# Changing a minibinder against a bacterial DNA alkylation repair enzyme

The target is a bacterial DNA alkylation repair enzyme: MVDTTAPQIVGDYLYQHQEKLPLLFNYLHSSDLWERRIAIVATWTFIKHDEFAPTLKIAKLLLGDKHDLIHKAIGWMLREVYKKDANICKNFLRENYTQLPRTTLRYAIERMPESERLRYLKKEF

The starting binder: DEEEEVRDMVRDFRAFAKLAIRLFREDGSPLAREMVRLVRRFQRELDRASPSEARRLIRRAIRELSKVQERMKREARQ

Structure prediction before any mutation:
Amino acid sequence: MVDTTAPQIVGDYLYQHQEKLPLLFNYLHSSDLWERRIAIVATWTFIKHDEFAPTLKIAKLLLGDKHDLIHKAIGWMLREVYKKDANICKNFLRENYTQLPRTTLRYAIERMPESERLRYLKKEF
Amino acid sequence: DEEEEVRDMVRDFRAFAKLAIRLFREDGSPLAREMVRLVRRFQRELDRASPSEARRLIRRAIRELSKVQERMKREARQ
């Protein structure tokens, strides 16, 4: 059964060759939406290994992106961070709250208990 | 809808393919060169595929490329 995404192949390679990780930054300003999306989703391999800095750095650089698919991808990766270390995710959300697209926020907090999720939606954290 | 999902899958794979070729060509190892050859083959196959074939082709492509990636991971650990 196929459960892998194409960005995961890139992420696995970069995890083994971390000196090449900065190449993802070349894609943050691509005119191709799908190249920008790979830049953030490829960081998922690092999250799986409890390394969150690549995701957080790239997510922050993409917060101004206008595309809904990028908003969703950032939110998805932040949710994966939350699953591994909720406080790291929460710190990112708090520090960058005014720049977060609403879709990104909704995606990132999906696994929070409902009362906490509502506090984040209302900026009452 | 399913048709839009397939188009997005194709766009995702094509963007992946360009990045992968760049990374693996710069690597130059035998396994990385195999990755480049496979990615280029799947790009050509995808260019000729109907929408109904594209989903299965992409899933197969990812499986085959993942096998080579697993071999690369094993060699990196040695």
């Amino acid at each position: 059964m196929v459960d892998t995404t194409a960005p995961q192949i890139v992420g696995d390679y970069l995890y083994q060759h971390q000196e090449k990780l900065p190449l993802l930054f070349n894609y943050l300003h691509s005119s191709d939406l799908w190249e920008r999306r790979i830049a953030i989703v490829a960081t998922w391999t690092f999250i799986k290994h409890d390394e969150f800095a690549p995701t957080l750095k790239i997510a922050k650089l993409l917060l101004g992106d206008k595309h809904d698919l990028i908003h969703k991808a950032i939110g998805w990766m932040l949710r994966e961070v939350y699953k591994k270390d909720a406080n790291i995710c929460k710190n990112f959300l708090r520090e960058n709250y005014t720049q977060l697209p609403r879709t990104t926020l909704r995606y990132a907090i999906e696994r929070m208990p409902e009362s906490e999720r509502l506090r984040y939606l209302k900026k009452e954290f | 809808d399913e048709e839009e999902e397939v188009r997005d899958m194709v766009r995702d794979f094509r963007a992946f393919a360009k990045l992968a070729i760049r990374l693996f060509r710069e690597d130059g190892s035998p396994l990385a060169r195999e990755m480049v050859r496979l990615v280029r083959r799947f790009q050509r196959e995808l260019d000729r595929a109907s929408p109904s074939e594209a989903r299965r082709l992409i899933r197969r492509a990812i499986r085959e490329l993942s096998k080579v990636q697993e071999r690369m991971k094993r060699e990196a650990r040695q």

Nothing here is measured in a laboratory; all structures and effects on binding are computed predictions.

## p.Ala15Gly, p.Leu19Ile and p.Arg59Gly

In the binder's first helix, Ala15 rests on target Trp34 and Glu35, and Leu19 on target Val10 and Tyr27; Arg59, in its third helix, has no steady partner. Does this candidate bind better or worse?

Worse; predicted binding drops, and the starting binder remains the working design. Ile19 adds target Glu35 and Ile38, but Gly15 only grazes the surface. Losing alanine's methyl group may cost both packing and helix stability.

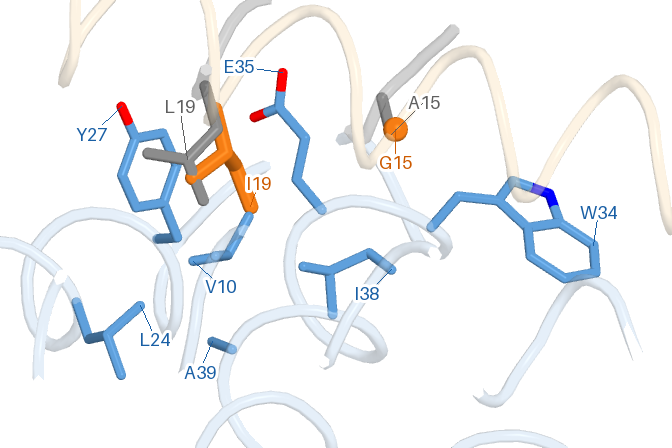
Changes p.Leu19Ile and p.Ala15Gly near target Val10, Tyr27, Trp34 and Glu35, with old side chains gray, new ones orange and target residues blue. Throughout, dashed lines are the polar contacts of just the one model drawn; the description keeps to bonds found in a majority of the models.

## p.Val6Ile and p.Lys73Ile

Binder Val6 makes no lasting contact, and Lys73, in the third helix, brushes target Asp12 and Gln16. What is the verdict on isoleucine at both?

Neutral, by prediction, so neither is kept. Ile73 settles against target Gln16, apparently adding little.

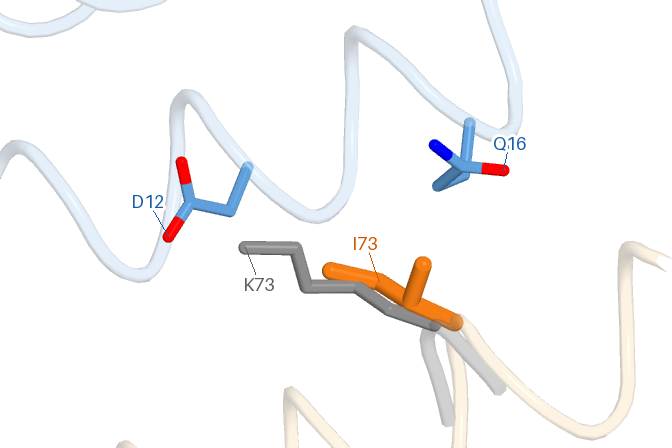
Change p.Lys73Ile beside target Asp12 and Gln16.

## p.Phe16Leu and p.Gln69Val

Binder Phe16 covers target Ala6, Ile9 and Val10, while binder Gln69 meets target Asp12 and Tyr13. What do these changes do to the complex?

They weaken it greatly in the model. Leu16 loses target Ile9, and Val69 gains that residue but loses target Tyr13. The smaller side chains probably cover this target helix less fully.

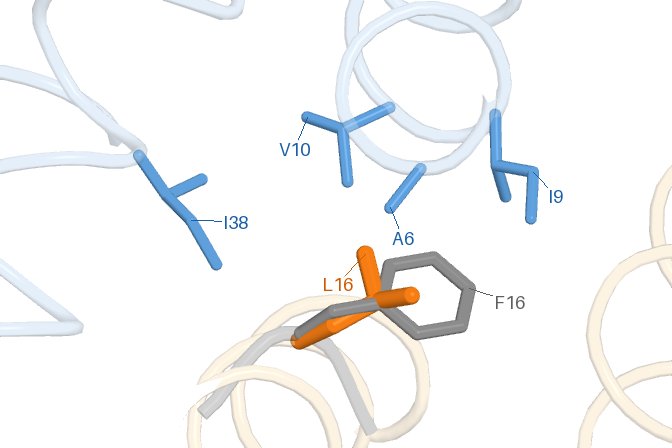
Change p.Phe16Leu beside target Ala6, Ile9, Val10 and Ile38.

## p.Glu5Arg, p.Ile62Leu and p.Arg77Asn

Of these binder residues, only Ile62 has steady partners, target Thr4, Thr5 and Ala6. Does the trio weaken or strengthen binding?

It strengthens predicted binding, and all three enter the working design. Leu62 trades target Thr4 for Val2, and Asn77 skims target Gln16. Binder Phe24 and Gln69 gain target Ile9, although binder Asp12 loses its salt bridge to target Arg37. Better hydrophobic packing may explain the gain, but no single change can claim it.

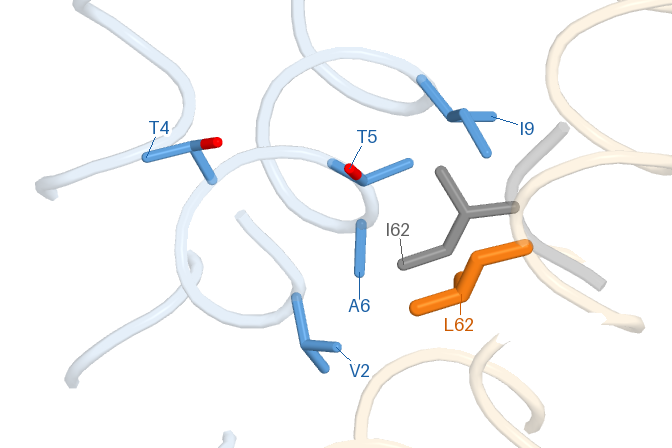
Change p.Ile62Leu beside target Val2, Thr4, Thr5 and Ala6.

## p.Leu65Val and p.Lys73Arg

Binder Leu65 just reaches target Ile9, and binder Lys73 now forms a salt bridge with target Asp12. If we replace both, do we lose affinity?

Yes, predicted affinity falls. Val65 sits against target Ile9, but Arg73 leaves target Asp12 for Gln16. The lost charge pair may matter, as may valine's poor fit in helices.

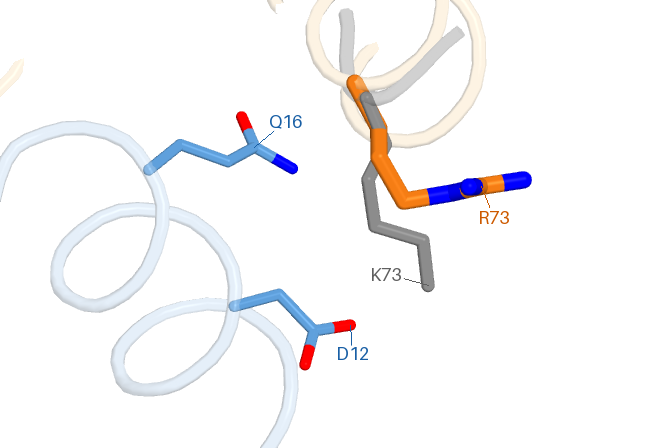
Change p.Lys73Arg beside target Asp12 and Gln16.

## p.Arg22Glu and p.Lys73Asn

Binder Arg22 hardly meets target Tyr27, while binder Lys73 pairs with target Asp12. Would this candidate bind better or worse?

Better; predicted binding improves, and both changes are carried forward. Glu22 lies against target Tyr27 and hydrogen-bonds to it, while Asn73 hydrogen-bonds to target Asp12 and Gln16. The shorter polar side chains plausibly suit these partners, though their contributions cannot be separated.

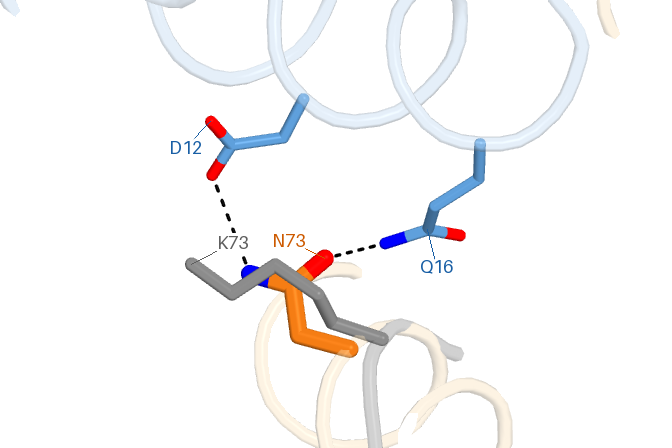
Change p.Lys73Asn beside target Asp12 and Gln16.

## p.Glu2Tyr, p.Arg11Lys and p.Phe24Tyr

Binder Glu2 has no regular partner, Arg11 leans on target Trp34, and Phe24 on target Ile9 and Tyr13. What is the verdict here?

Neutral in the model, so the working design stands. Lys11 keeps target Trp34. Tyr24 loses target Ile9, but binder Ser66 picks it up, perhaps compensating.

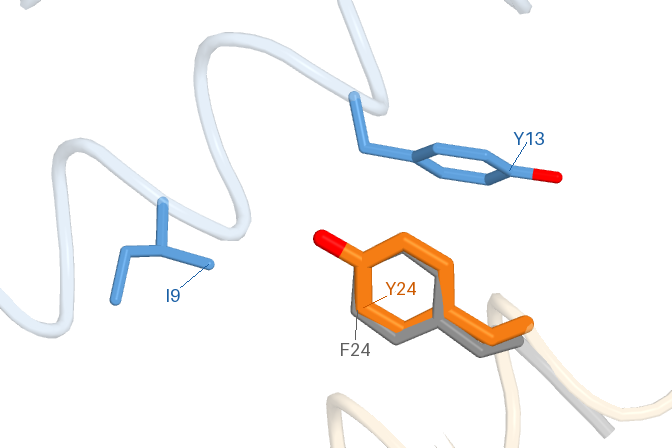
Change p.Phe24Tyr beside target Ile9 and Tyr13.

## p.Gln69Asn and p.Asn73Gln

Binder Gln69 touches target Ile9, Asp12 and Tyr13, and binder Asn73 hydrogen-bonds to target Asp12 and Gln16. What does swapping them do to the complex's strength?

Nothing notable is predicted, and the swap is dropped. The hydrogen bond to target Asp12 passes to Asn69, suggesting that either position can supply it.

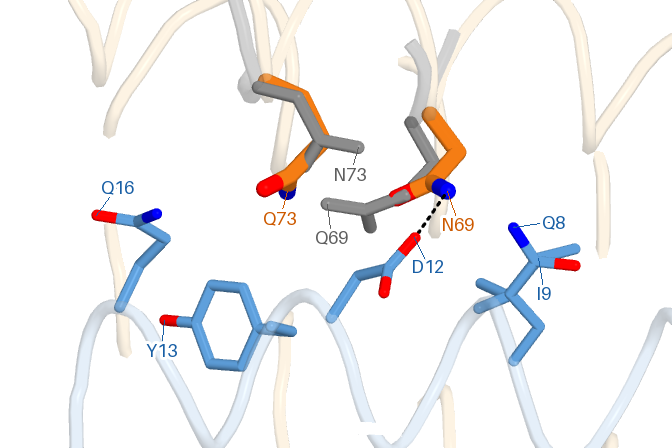
Changes p.Gln69Asn and p.Asn73Gln beside target Ile9, Asp12, Tyr13 and Gln16.

## p.Ala15Asp and p.Met72Tyr

Binder Ala15 nestles against target Trp34 and Glu35, and binder Met72 against target Tyr13. Do these changes weaken or strengthen binding?

They sharply weaken predicted binding. Tyr72 adds a hydrogen bond to target His17, but Asp15 lies near target Asp32, and binder Asp8 and Arg11 lose target Trp34. Repulsion at this acidic patch is a likely cause.

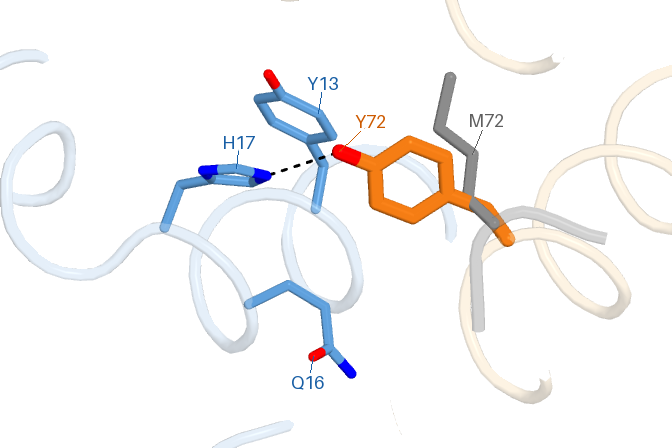
Change p.Met72Tyr beside target Tyr13, Gln16 and His17.

## p.Arg11Trp, p.Glu22Val and p.Leu65Trp

Binder Arg11 touches target Trp34, Glu22 hydrogen-bonds to target Tyr27, and Leu65 grazes target Ile9. Does replacing them cost affinity?

Yes, computed affinity falls steeply. Both tryptophans find contacts, but Val22 cannot make the hydrogen bond, and binder Ala15 and Lys18 lose packing against target Glu35. The missing bond or the added bulk could be responsible.

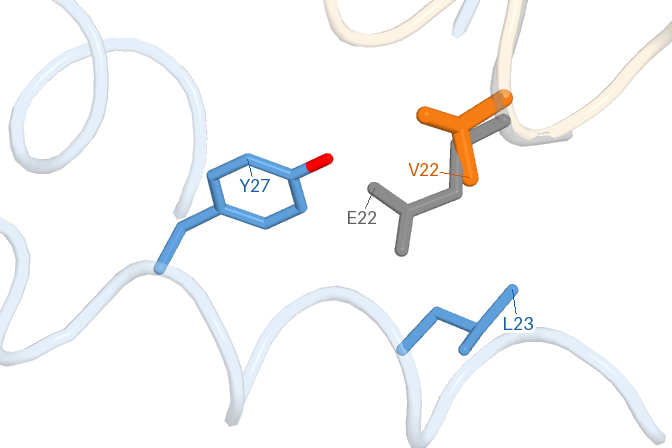
Change p.Glu22Val beside target Leu23 and Tyr27.

## p.Leu19His, p.Glu22Asp and p.Ala76Glu

Binder Leu19 sits among target Val10, Leu23, Tyr27 and Ile38; binder Glu22 bonds to target Tyr27, and Ala76 meets target Gln16. Is this candidate a better or worse binder?

Neither; it is predicted to be about the same and is set aside. Asp22 keeps the hydrogen bond, and Glu76 stays on target Gln16. His19 bonds to the backbone of target Glu35, possibly offsetting lost hydrophobic contact.

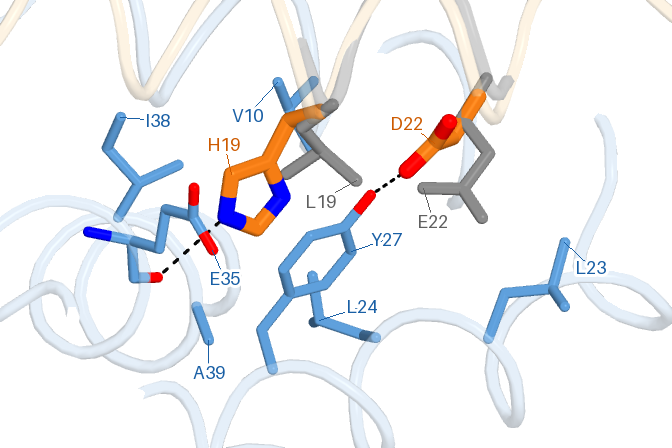
Changes p.Leu19His and p.Glu22Asp beside target Val10, Tyr27, Glu35 and Ile38.

## p.Phe24Tyr and p.Arg59Glu

Binder Phe24 spans target Ile9 and Tyr13, while binder Arg59 lacks a steady contact. How does this pair fare?

The predicted effect is neutral, and neither is adopted. Tyr24 again holds target Tyr13 while binder Ser66 takes up target Ile9, so the added hydroxyl seems tolerated. Glu59 finds no partner.

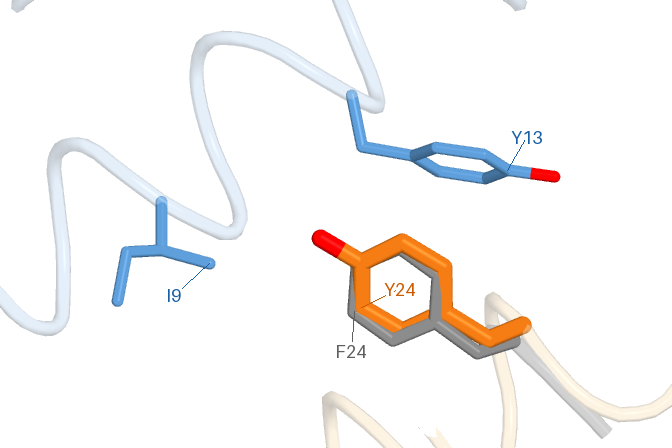
Change p.Phe24Tyr with target Ile9 and Tyr13.

## p.Asp8Asn, p.Arg11Asn and p.Ala15Leu

All three binder residues touch target Trp34, and Ala15 also meets target Glu35. What happens to the strength of the complex?

It weakens in the model. Both asparagines disengage, Leu15 contacts target Asp32 and Trp34, and binder Lys18 loses its salt bridge to target Glu35. Leucine may be too large here, though the asparagines could share the blame.

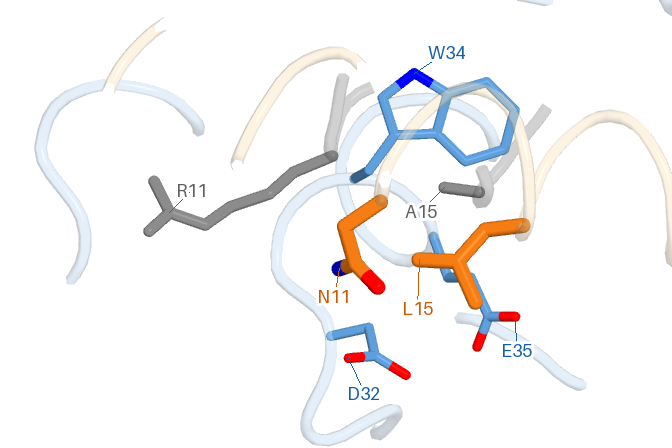
Changes p.Ala15Leu and p.Arg11Asn beside target Asp32, Trp34 and Glu35.

## p.Asp12Val, p.Leu23Tyr and p.Ser66Asp

Binder Asp12 touches target Trp34 near the like-charged target Asp3. Binder Leu23 fits among target Val10, Tyr13, Leu14 and Leu23, and binder Ser66 brushes target Thr5 and Ile9. Does binding weaken or strengthen?

It is predicted to weaken. Val12 gains target Val2, Asp66 rests on target Thr5, and Tyr23 bonds to the backbone of target Leu24. However, binder Phe16 and Leu19 lose hydrophobic contacts, suggesting that tyrosine displaces its neighbors.

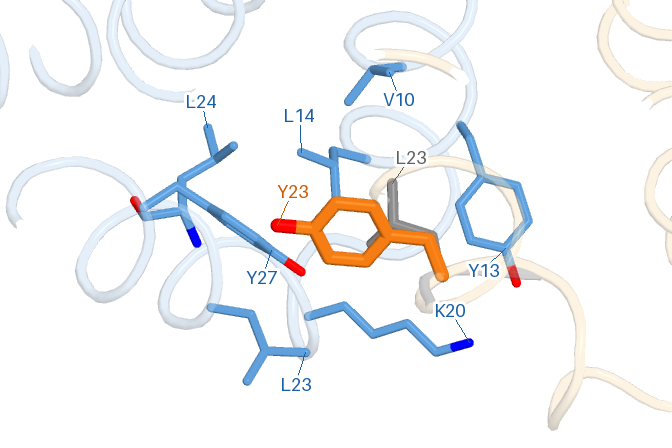
Change p.Leu23Tyr beside target Val10, Tyr13, Leu14 and Leu24.

## p.Arg11Phe and p.Glu22Asp

Binder Arg11 lies on target Trp34, and binder Glu22 bonds to target Tyr27. Do we lose affinity by changing them?

No, predicted affinity holds, and the working design stays as it is. Phe11 keeps the tryptophan contact and Asp22 the hydrogen bond, so each apparently does its predecessor's job.

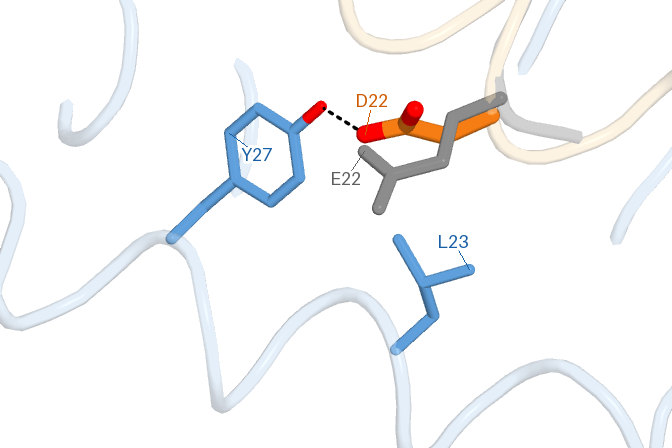
Change p.Glu22Asp beside target Leu23 and Tyr27.

## p.Arg11Ala and p.Asp12Asn

Both binder residues touch target Trp34, and binder Asp12 sits near target Asp3. Should we expect better or worse binding?

Neither; modelled binding is much the same, and the changes are not kept. Ala11 still reaches target Trp34, while Asn12 hydrogen-bonds to target Asp3. The contacts do not explain why removing the like-charge pair brings no gain.

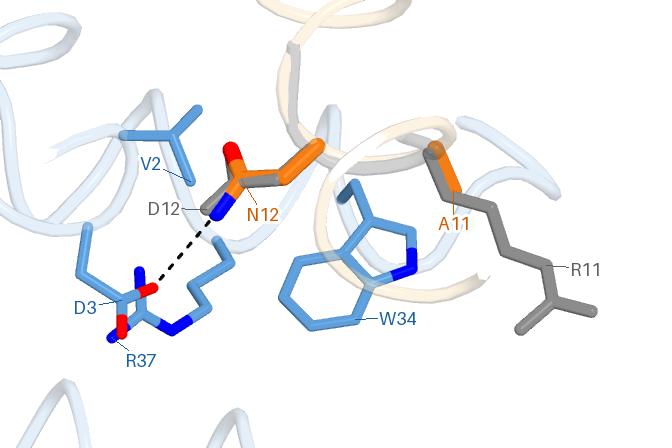
Changes p.Asp12Asn and p.Arg11Ala beside target Val2, Asp3 and Trp34.

## p.Phe16Tyr and p.Phe24Leu

Binder Phe16 covers target Ala6, Ile9, Val10 and Ile38, and binder Phe24 meets target Ile9 and Tyr13. What is the verdict on replacing both?

Detrimental, by prediction. Tyr16 keeps the same partners, while Leu24 loses target Ile9. A hydroxyl in a nonpolar patch may be costly, as may the loss of the ring at binder position 24.

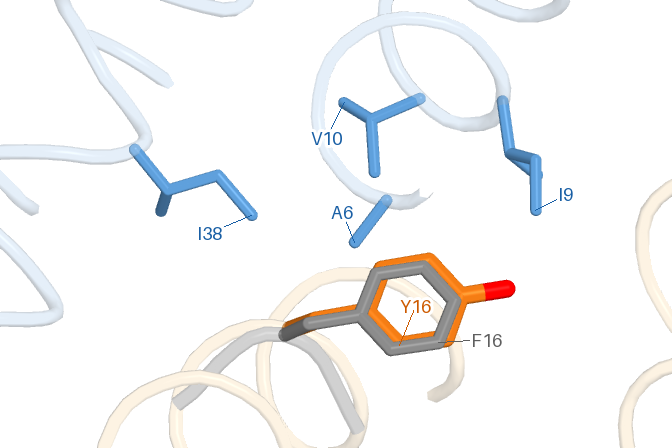
Change p.Phe16Tyr beside target Ala6, Ile9, Val10 and Ile38.

## p.Leu23Tyr and p.Asn73Arg

Binder Leu23 contacts target Val10, Tyr13, Leu14 and Leu23, with a backbone hydrogen bond to target Lys20; binder Asn73 bonds to target Asp12 and Gln16. What do the changes do to the complex?

They greatly reduce its predicted strength. Those hydrogen bonds disappear, though Tyr23 bonds to the backbone of target Leu24 and Arg73 touches target Gln16. Binder Phe16 and Leu19 again lose contacts, so crowding probably compounds the polar losses.

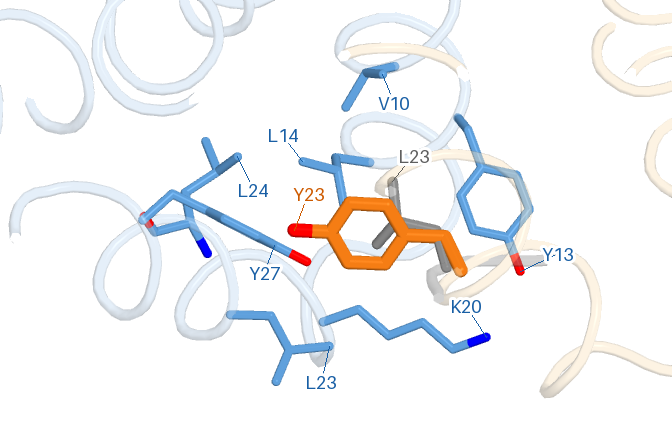
Change p.Leu23Tyr beside target Val10, Tyr13, Lys20 and Leu24.

## What does this target want from a binder?

The best design by prediction carries p.Glu5Arg, p.Arg22Glu, p.Ile62Leu, p.Lys73Asn and p.Arg77Asn. It is expected to bind better than the start, and its interface is modelled with confidence.

Its sequence: DEEERVRDMVRDFRAFAKLAIELFREDGSPLAREMVRLVRRFQRELDRASPSEARRLIRRALRELSKVQERMNREANQ

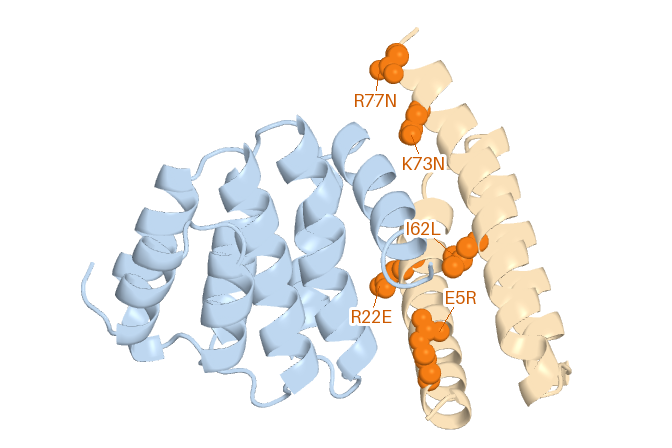
The final complex, with the target pale blue, the binder pale orange and side chains that differ from the start as orange spheres.

The predictions favor a hydrophobic center, with binder Phe16, Leu19, Leu23 and Phe24 covering the surface around target Ile9, Val10, Tyr13 and Ile38, and binder Leu62 reaching target Val2. Around it, they favor a small alanine at binder position 15 against target Trp34, glutamate or aspartate at 22 for target Tyr27, and an amide at 69 or 73 that bonds to target Asp12. Binder position 11 accepts lysine, phenylalanine or alanine, while 19 tolerates histidine and 24 tyrosine.

Because every candidate combines changes, the warnings are inferences. In the binder, the predictions argue against glycine, aspartate or leucine at 15, leucine or tyrosine at 16, valine at 22, tyrosine at 23, valine or tryptophan at 65, and arginine at 73.